User: How can a small protein grip a site that mixes greasy side chains with charges of both signs? That is the problem on cytochrome P460 from Jannaschia.

Target: MRRLSMPALAAVLFSFPVSAQEAPTCALPADRYDMTAEQIDAMYDCMSDYMIQGYQAEGDEIAMAYRGWTQASIRPAVAGVHGERFLNTFVNDVGAEQYLRFEEGDFEMPVGSILAKEMIGIRDNGDARRAPLLIMTKVDDAPETDGWRYSGVQPTGQALRVSQSFCHDCHVNFDASDSMGYPVEEVRAPN

Starting minibinder: MSEYQKTAKELIEWLREKGKPVSKQLLEGAELAQNPDEFEFLIDMTGVDKYYKEFFKENGLKPKF

Predicted structure:
Amino acid sequence: MRRLSMPALAAVLFSFPVSAQEAPTCALPADRYDMTAEQIDAMYDCMSDYMIQGYQAEGDEIAMAYRGWTQASIRPAVAGVHGERFLNTFVNDVGAEQYLRFEEGDFEMPVGSILAKEMIGIRDNGDARRAPLLIMTKVDDAPETDGWRYSGVQPTGQALRVSQSFCHDCHVNFDASDSMGYPVEEVRAPN
Amino acid sequence: MSEYQKTAKELIEWLREKGKPVSKQLLEGAELAQNPDEFEFLIDMTGVDKYYKEFFKENGLKPKF
């Protein structure tokens, strides 16, 4: 048989996969303040892979690592800060012991502590939207910001352009928690 | 200067003209925004997102998000 039919191979070639790497539609079923824990979990499950794919797109080291850190939030929650977005906080091993106490006092976080805060925004049509990953790193050479270096990763994986004072001018008001915001009490991870 | 920096500065002038507050964070962030994600971050984090649609409607601009 000199040739298996090119029509059979051509029929296989006509089975083009459609590349559909678009944003998922993750509609909020209620106002952000009226969602149940189950609805918030479902929204996060819808968004979670889409968010991490974006943050990791340029190989940012924290974006590659933070999902393996300790979650300080059992689910995302709105706290009335950061543009009233849903916030979900991770803490690296260096910071975890102190951060997860959710303590107020005169303590300082260990140098090398890193907080990574996911944000989920809301589109005009009520759908969830990615927002930048926000990062605080405790360092030994930033006295003007109480040892904190602020950074972020855009949903595209590029570094977020933000000044230290943009972040710290608000964060300085949390002096009983070393300039850190804690998750709202409802979603704090048990310690 | 990026188009997002220009738009942010125009928004700041418009807010002042309307007698709306302009925070230090908004002034600082307006110098840095280079893309739509950074512009949205600025608008949301400074609480001016509630004026953003009115600004764009009055200035014949398309919303960025």
């Amino acid at each position: 048989m000199r040739r298996l039919s090119m029509p059979a191979l051509a029929a296989v070639l006509f089975s083009f996969p459609v590349s559909a790497q678009e944003a998922p539609t993750c509609a909020l079923p209620a106002d952000r303040y009226d969602m149940t824990a189950e609805q918030i979990d479902a929204m996060y499950d819808c968004m979670s892979d889409y968010m991490i794919q974006g943050y990791q797109a340029e190989g940012d080291e924290i974006a590659m690592a933070y999902r393996g850190w300790t979650q300080a939030s059992i689910r995302p929650a709105v706290a009335g800060v950061h543009g009233e977005r849903f916030l979900n906080t991770f803490v690296n091993d260096v910071g975890a012991e102190q951060y997860l106490r959710f303590e107020e006092g005169d303590f300082e976080m260990p140098v090398g502590s890193i907080l990574a805060k996911e944000m989920i925004g809301i589109r005009d049509n009520g759908d969830a939207r990615r927002a930048p990953l926000l990062i605080m790193t405790k360092v030994d050479d930033a006295p003007e910001t109480d040892g904190w270096r602020y950074s972020g990763v855009q949903p595209t994986g590029q570094a977020l352009r933000v000044s230290q004072s943009f972040c710290h001018d608000c964060h300085v008001n949390f002096d009983a928690s070393d300039s850190m915001g804690y998750p709202v009490e409802e979603v704090r991870a048990p310690n | 200067m990026s188009e997002y920096q220009k738009t942010a500065k125009e928004l700041i002038e418009w807010l002042r003209e309307k007698g709306k507050p302009v925070s230090k964070q908004l002034l600082e962030g307006a110098e840095l925004a280079q893309n739509p994600d950074e512009f949205e971050f600025l608008i949301d984090m400074t609480g001016v997102d509630k004026y953003y649609k009115e600004f764009f409607k009055e200035n014949g601009l398309k919303p960025k998000f």

Advisor: It has to cover the nonpolar patch while giving the polar rim suitable partners. Every structure and outcome here is computed, not measured. In the starting model, binder F41 lies against target M119, P132, L134, L160 and F166, while binder Q25, L42, M45 and T46 also meet F166. Salt bridges reach target R85, D124, R129, R161 and D169.

User: Any binding penalty from E28->D/G29->L/F65->H?

Advisor: Yes, a large predicted penalty. Binder E28 normally hydrogen-bonds to target S163, S165 and the F166 backbone, while binder G29 and F65 only graze the target. This candidate cannot be placed reliably. Shorter reach at 28 or crowding at 29 could be responsible.

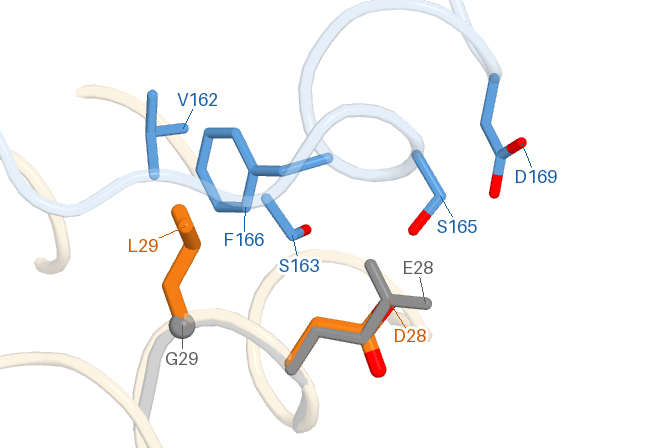
E28->D/G29->L laid onto the earlier pose near target S163, S165 and F166, with old side chains gray, new ones orange and target residues blue. In every panel, a dashed line is a polar contact in that particular model; the discussion ignores those that don't recur across predictions.

User: With N35->D, does the binder become less sticky toward the target?

Advisor: Yes, it is predicted to be less sticky. Binder N35, in a loop, hydrogen-bonds to target Q154, whereas aspartate only brushes target Q154 and R161. The amide may matter because it can donate a hydrogen bond, which a carboxylate cannot.

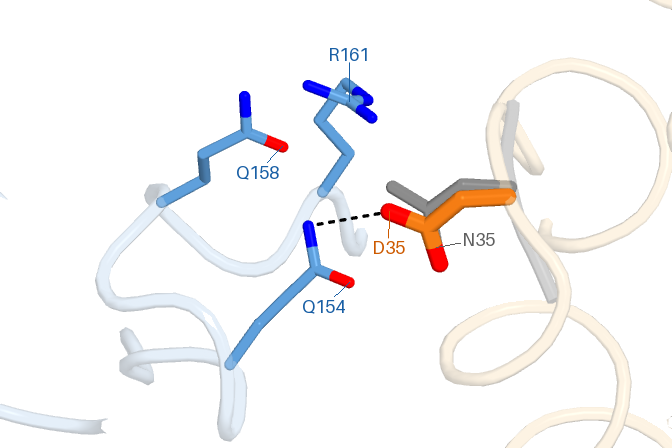
N35->D beside target Q154, Q158 and R161.

User: In which direction does E28->Y push binding?

Advisor: Sharply downward in the prediction, with no dependable pose. This mutation isolates binder position 28 in helix 2. A bulky ring probably cannot reproduce the carboxylate's hydrogen bonds to the target serines, even though it removes a negative charge near target D169.

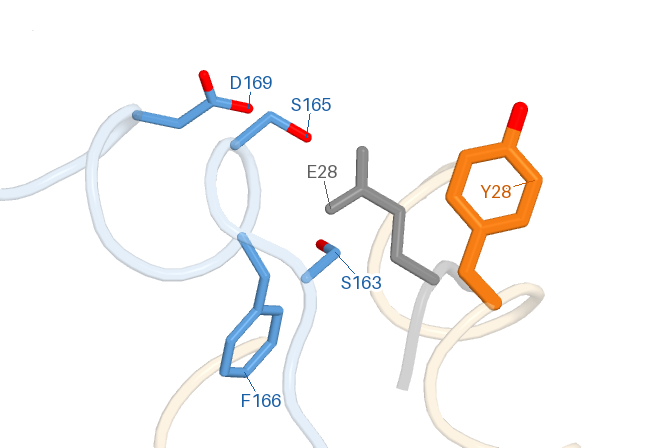
E28->Y beside target S163, S165, F166 and D169.

User: Would N35->D/D49->K/K64->F make the binder better?

Advisor: Probably not; predicted binding is worse. The hydrogen bond from binder 35 to target Q154 disappears again. Binder K49 only skims target I122, and position 64 has no lasting contact before or after. N35->D is unfavorable alone, so this says little about its companions.

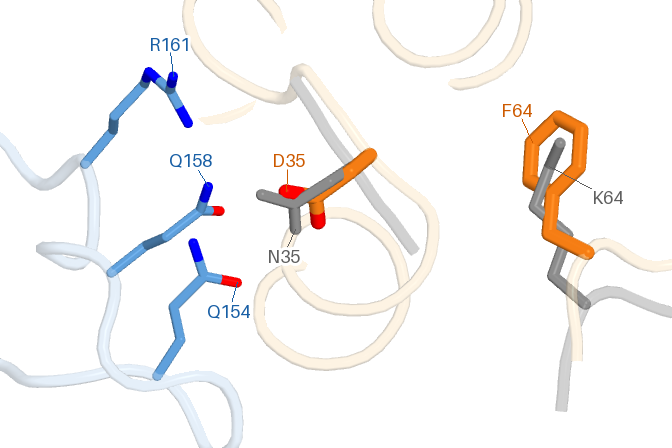
N35->D/K64->F with target Q154, Q158 and R161.

User: Would swapping the current lead for D44->H/M45->H/F65->D improve our hit?

Advisor: No, it is a large predicted setback, and the binder's placement becomes uncertain. In the lead's helix 3, D44 pairs with target R85, and M45 rests against target H82 and F166. Histidines would remove both the acid and the flexible nonpolar chain, though the three mutations' effects cannot be separated.

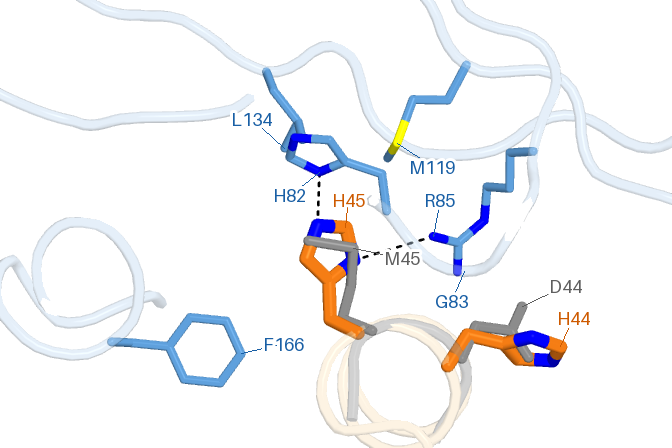
D44->H/M45->H near target H82, R85, M119 and F166.

User: Any binding penalty from D44->E?

Advisor: None; it's a predicted bonus, and this becomes the current lead. Binder E44 keeps the packing and salt bridge with target R85 and adds a bridge to target R129. The extra methylene plausibly lets one acid reach both arginines.

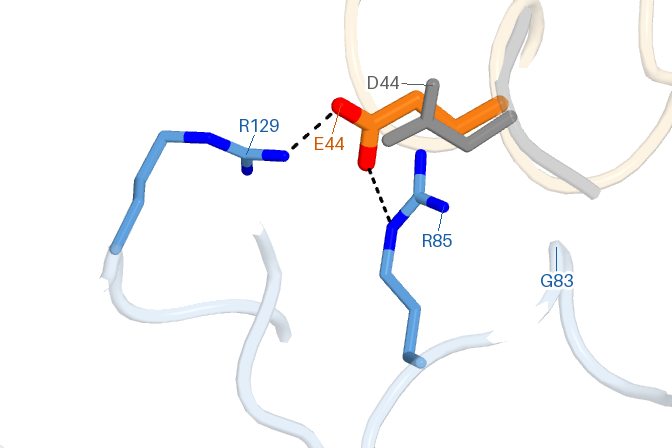
D44->E beside target G83, R85 and R129.

User: Does Q25->V leave the binder less sticky?

Advisor: Yes, far less sticky in the model. Binder Q25, in helix 2, lies against target F166, and the valine candidate has no trustworthy pose. A short, beta-branched side chain may miss the ring or destabilize the helix, despite being greasier.

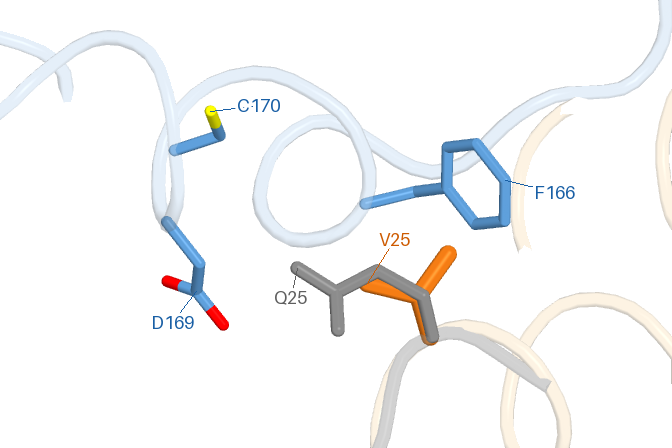
Q25->V laid onto the earlier pose near target F166, D169 and C170.

User: In which direction does D49->Q push binding?

Advisor: Downward, as predicted against the current lead. In that design, D49 in helix 4 forms a salt bridge with target R85, which it lacks at the start. Neutral glutamine merely grazes target G83, so the lost charge pair is a likely cost.

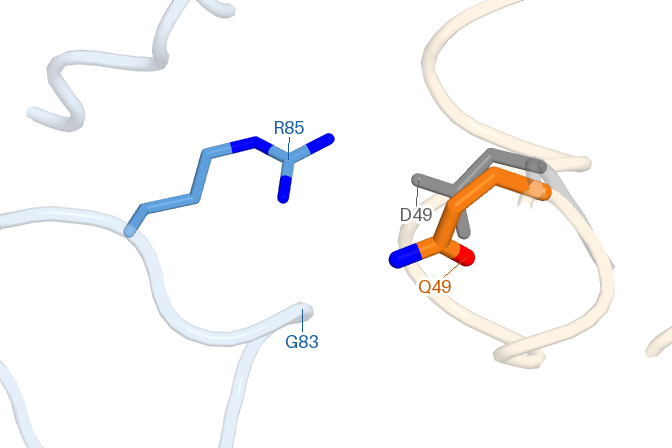
D49->Q beside target G83 and R85.

User: Would E28->F/D49->K/K53->M make the binder better?

Advisor: Probably not; it looks far worse computationally, with no settled placement. The mutations remove the groups that bond to the target serines, R85 and D124, respectively. The tyrosine result makes the ring at binder 28 a strong suspect, without clearing the other two.

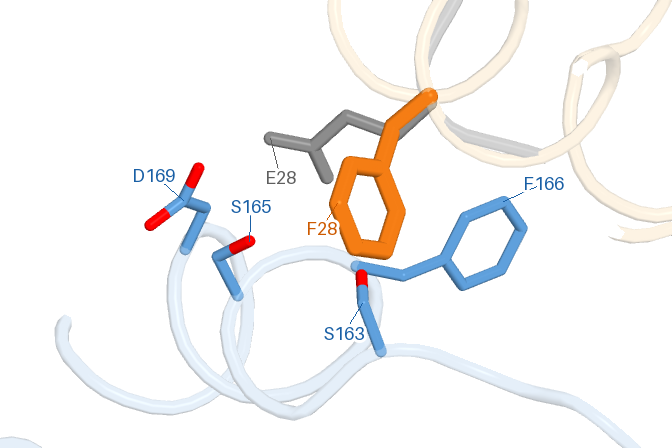
E28->F laid onto the earlier pose near target S163, S165 and F166.

User: Would swapping the current lead for L42->Y/E44->D/Y51->F improve our hit?

Advisor: No, a predicted setback. Binder Y42 keeps contact with target F166 and adds a hydrogen bond to the target R161 backbone, but binder D44 loses target R129. Binder 51 makes no steady contact either way. Undoing the favorable glutamate probably contributes.

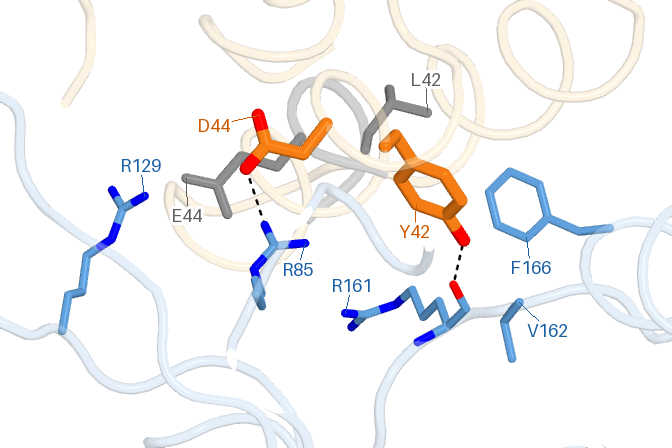
L42->Y/E44->D near target R85, R129, R161 and F166.

User: Any binding penalty from Q25->F/E28->H/D37->N?

Advisor: Yes, a large computed penalty, with no reliable complex to inspect. In the lead, Q25 and E28 engage the target around F166, and D37 touches target P155. Both helix 2 positions are sensitive to single mutations, making them likelier causes than D37->N.

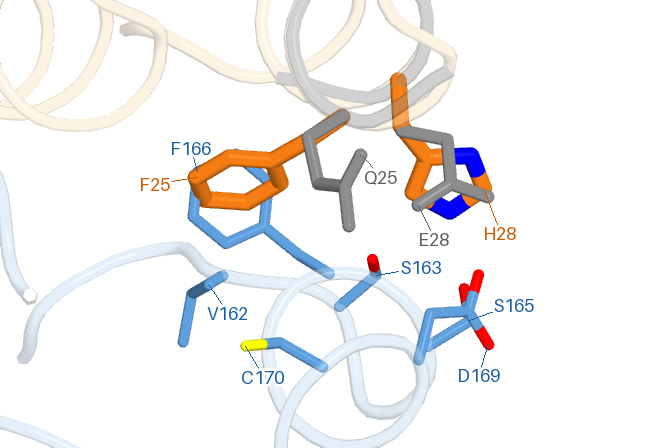
Q25->F/E28->H laid onto the earlier pose near target S163, S165 and F166.

User: With E40->I, does the binder become less sticky?

Advisor: No, it is predicted to become stickier, and this is now the current lead. Binder 40, in helix 3, gives up its salt bridge to target R129 and scarcely touches it, while binder M45 gains contact with target M119. Better nonpolar packing may outweigh the lost bridge, though the contacts at 40 alone do not explain the gain.

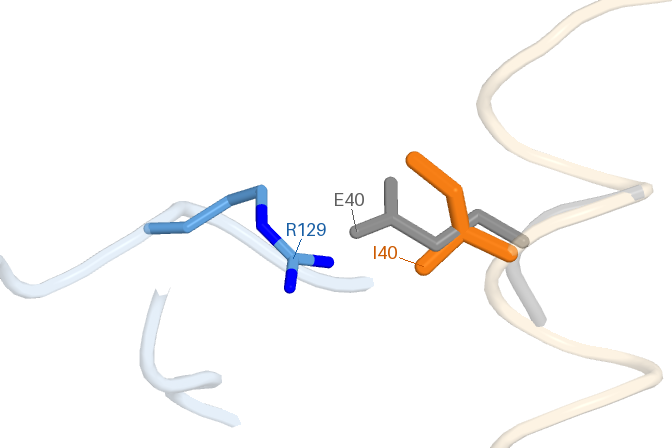
E40->I beside target R129.

User: In which direction does E28->L/L32->E/N35->Q push binding?

Advisor: Steeply downward in the model, which finds no convincing pose. Leucine cannot make binder E28's hydrogen bonds, glutamate puts charge where binder L32 meets target R161 and V162, and glutamine lengthens the amide that bonds to target Q154. Any of these could contribute.

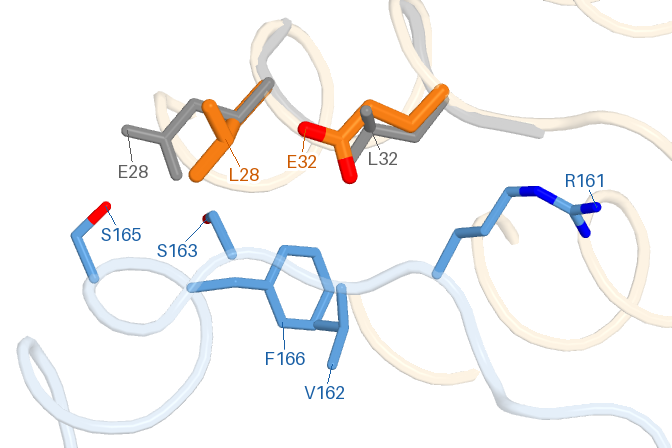
E28->L/L32->E laid onto the earlier pose near target R161, V162, S163 and S165.

User: Would L42->F make the binder better?

Advisor: Probably not; modelled binding is worse. The new ring in helix 3 presses against target F166, which leucine only brushes in this lead. Binder E28 and Q34 gain contacts too, but the hydrogen bonds from binder E28 to target S165 and binder N35 to target Q154 vanish. The bulk may displace its neighbors.

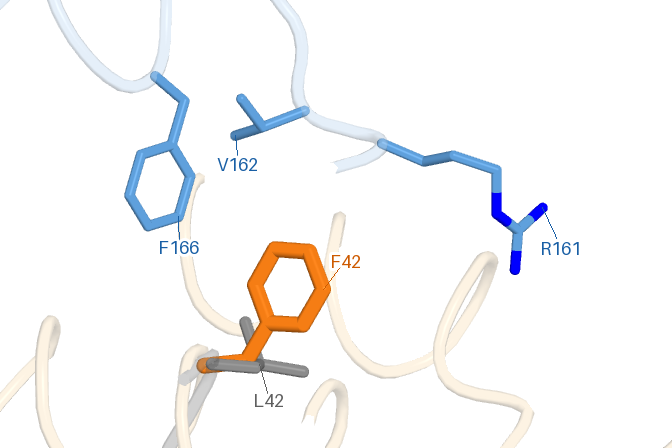
L42->F beside target R161, V162 and F166.

User: Would swapping the current lead for D37->N/I40->E/D49->K improve our hit?

Advisor: Yes, a predicted improvement, and it becomes the current lead. Binder N37 touches target Q154 as well as P155, the restored E40 regains its bridge to target R129, and K49 pairs with target D124 instead of R85. Meanwhile, binder E44 loses both salt bridges and binder M45 leaves target M119. The rearranged charges may suit the rim better, but no single mutation can take the credit.

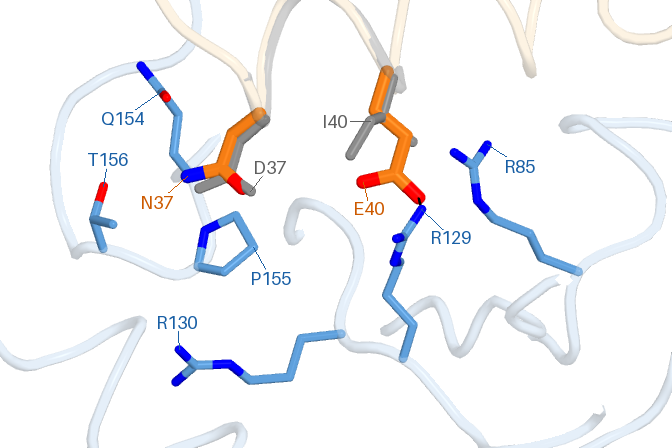
D37->N/I40->E near target R129, Q154 and P155.

User: Any binding penalty from L42->F in this background?

Advisor: Yes, a large predicted one. The ring again meets target F166, and binder E44 regains its bridge to target R85. However, binder L32 loses target R161, binder N37 loses its packing and E38 its hydrogen bond with target Q154, and binder K49 approaches the similarly charged target R129. Again, extra bulk seems to disturb the surrounding fit.

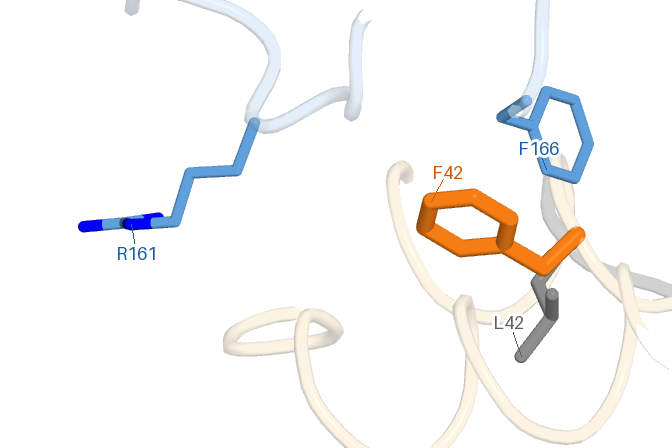
L42->F beside target R161 and F166.

User: With Q25->N, does the binder become less sticky?

Advisor: Yes, it is expected to be less sticky. Binder N25 still touches target F166 and even hydrogen-bonds to its backbone, but binder E28 loses its own bond to that backbone, and binder K49 loses target D124. The shorter amide may draw the binder into a less favorable position.

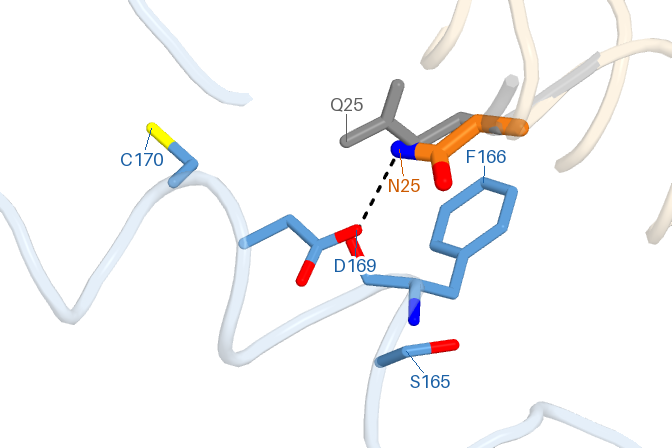
Q25->N beside target S165, F166, D169 and C170.

User: In which direction does L32->I push binding?

Advisor: Far downward in the prediction. Binder L32, in helix 2, contacts target R161 and V162, while isoleucine keeps only R161. Binder K49 also loses target D124, although binder L42 gains packing against target F166. Moving the branch nearer the backbone may spoil the fit, but these contacts hardly explain so large a drop.

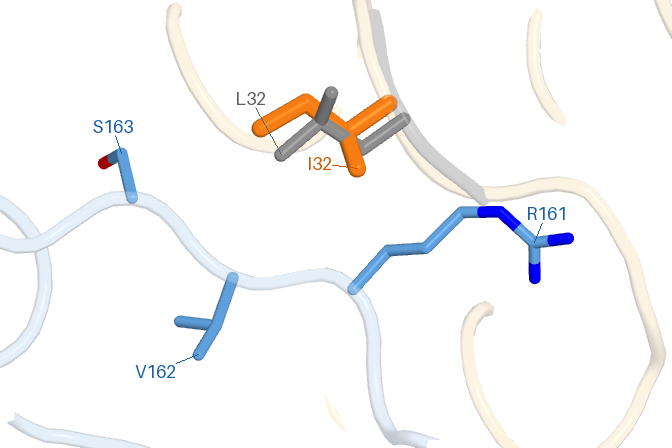
L32->I beside target R161, V162 and S163.

User: Which design comes out best, and what does this target want from a binder?

Advisor: The best carries D37->N/D44->E/D49->K, with position 40 back at its original glutamate. Its predicted binding is far better than the start's, and its interface is modelled with confidence.

Final sequence: MSEYQKTAKELIEWLREKGKPVSKQLLEGAELAQNPNEFEFLIEMTGVKKYYKEFFKENGLKPKF

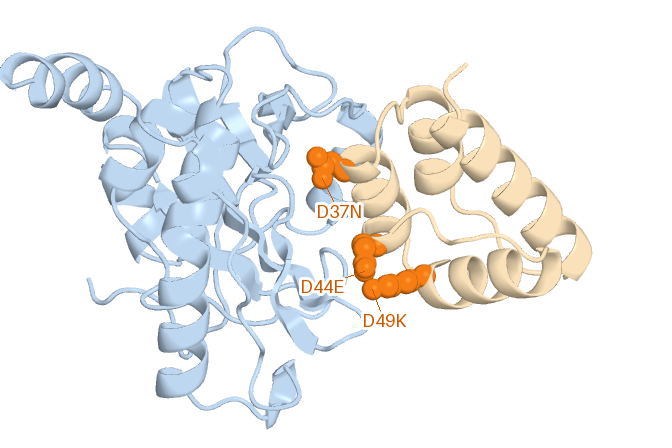
The whole final complex, with the target pale blue, the binder pale orange and the side chains that differ from the start as orange spheres.

The predictions favor keeping three residues in binder helix 2: glutamine at 25 against target F166, glutamate at 28 for target S163 and S165, and leucine at 32 across target R161 and V162. They also favor asparagine at binder 35 for target Q154.

In the center, binder F41, M45 and T46 cover the nonpolar patch, with binder E38 holding target Q154 and R161 alongside. None of these is mutated alone, so their importance is inferred from contacts. At binder 42, leucine is favored over an aromatic ring.

The rim allows more change. The favored combination has binder N37 by target Q154 and P155, binder E40 and E44 toward target R129 and R85, and binder K49 and K53 toward target D124. These are best judged together, since isoleucine at 40 also helps in one background and the salt bridges shift as neighbors change.

The predictions argue against replacing binder E28, beta-branching at 25 or 32, shortening the amide at 25, aspartate at 35 and added bulk at 42. They also caution against valuing a new contact without checking what its neighbors lose.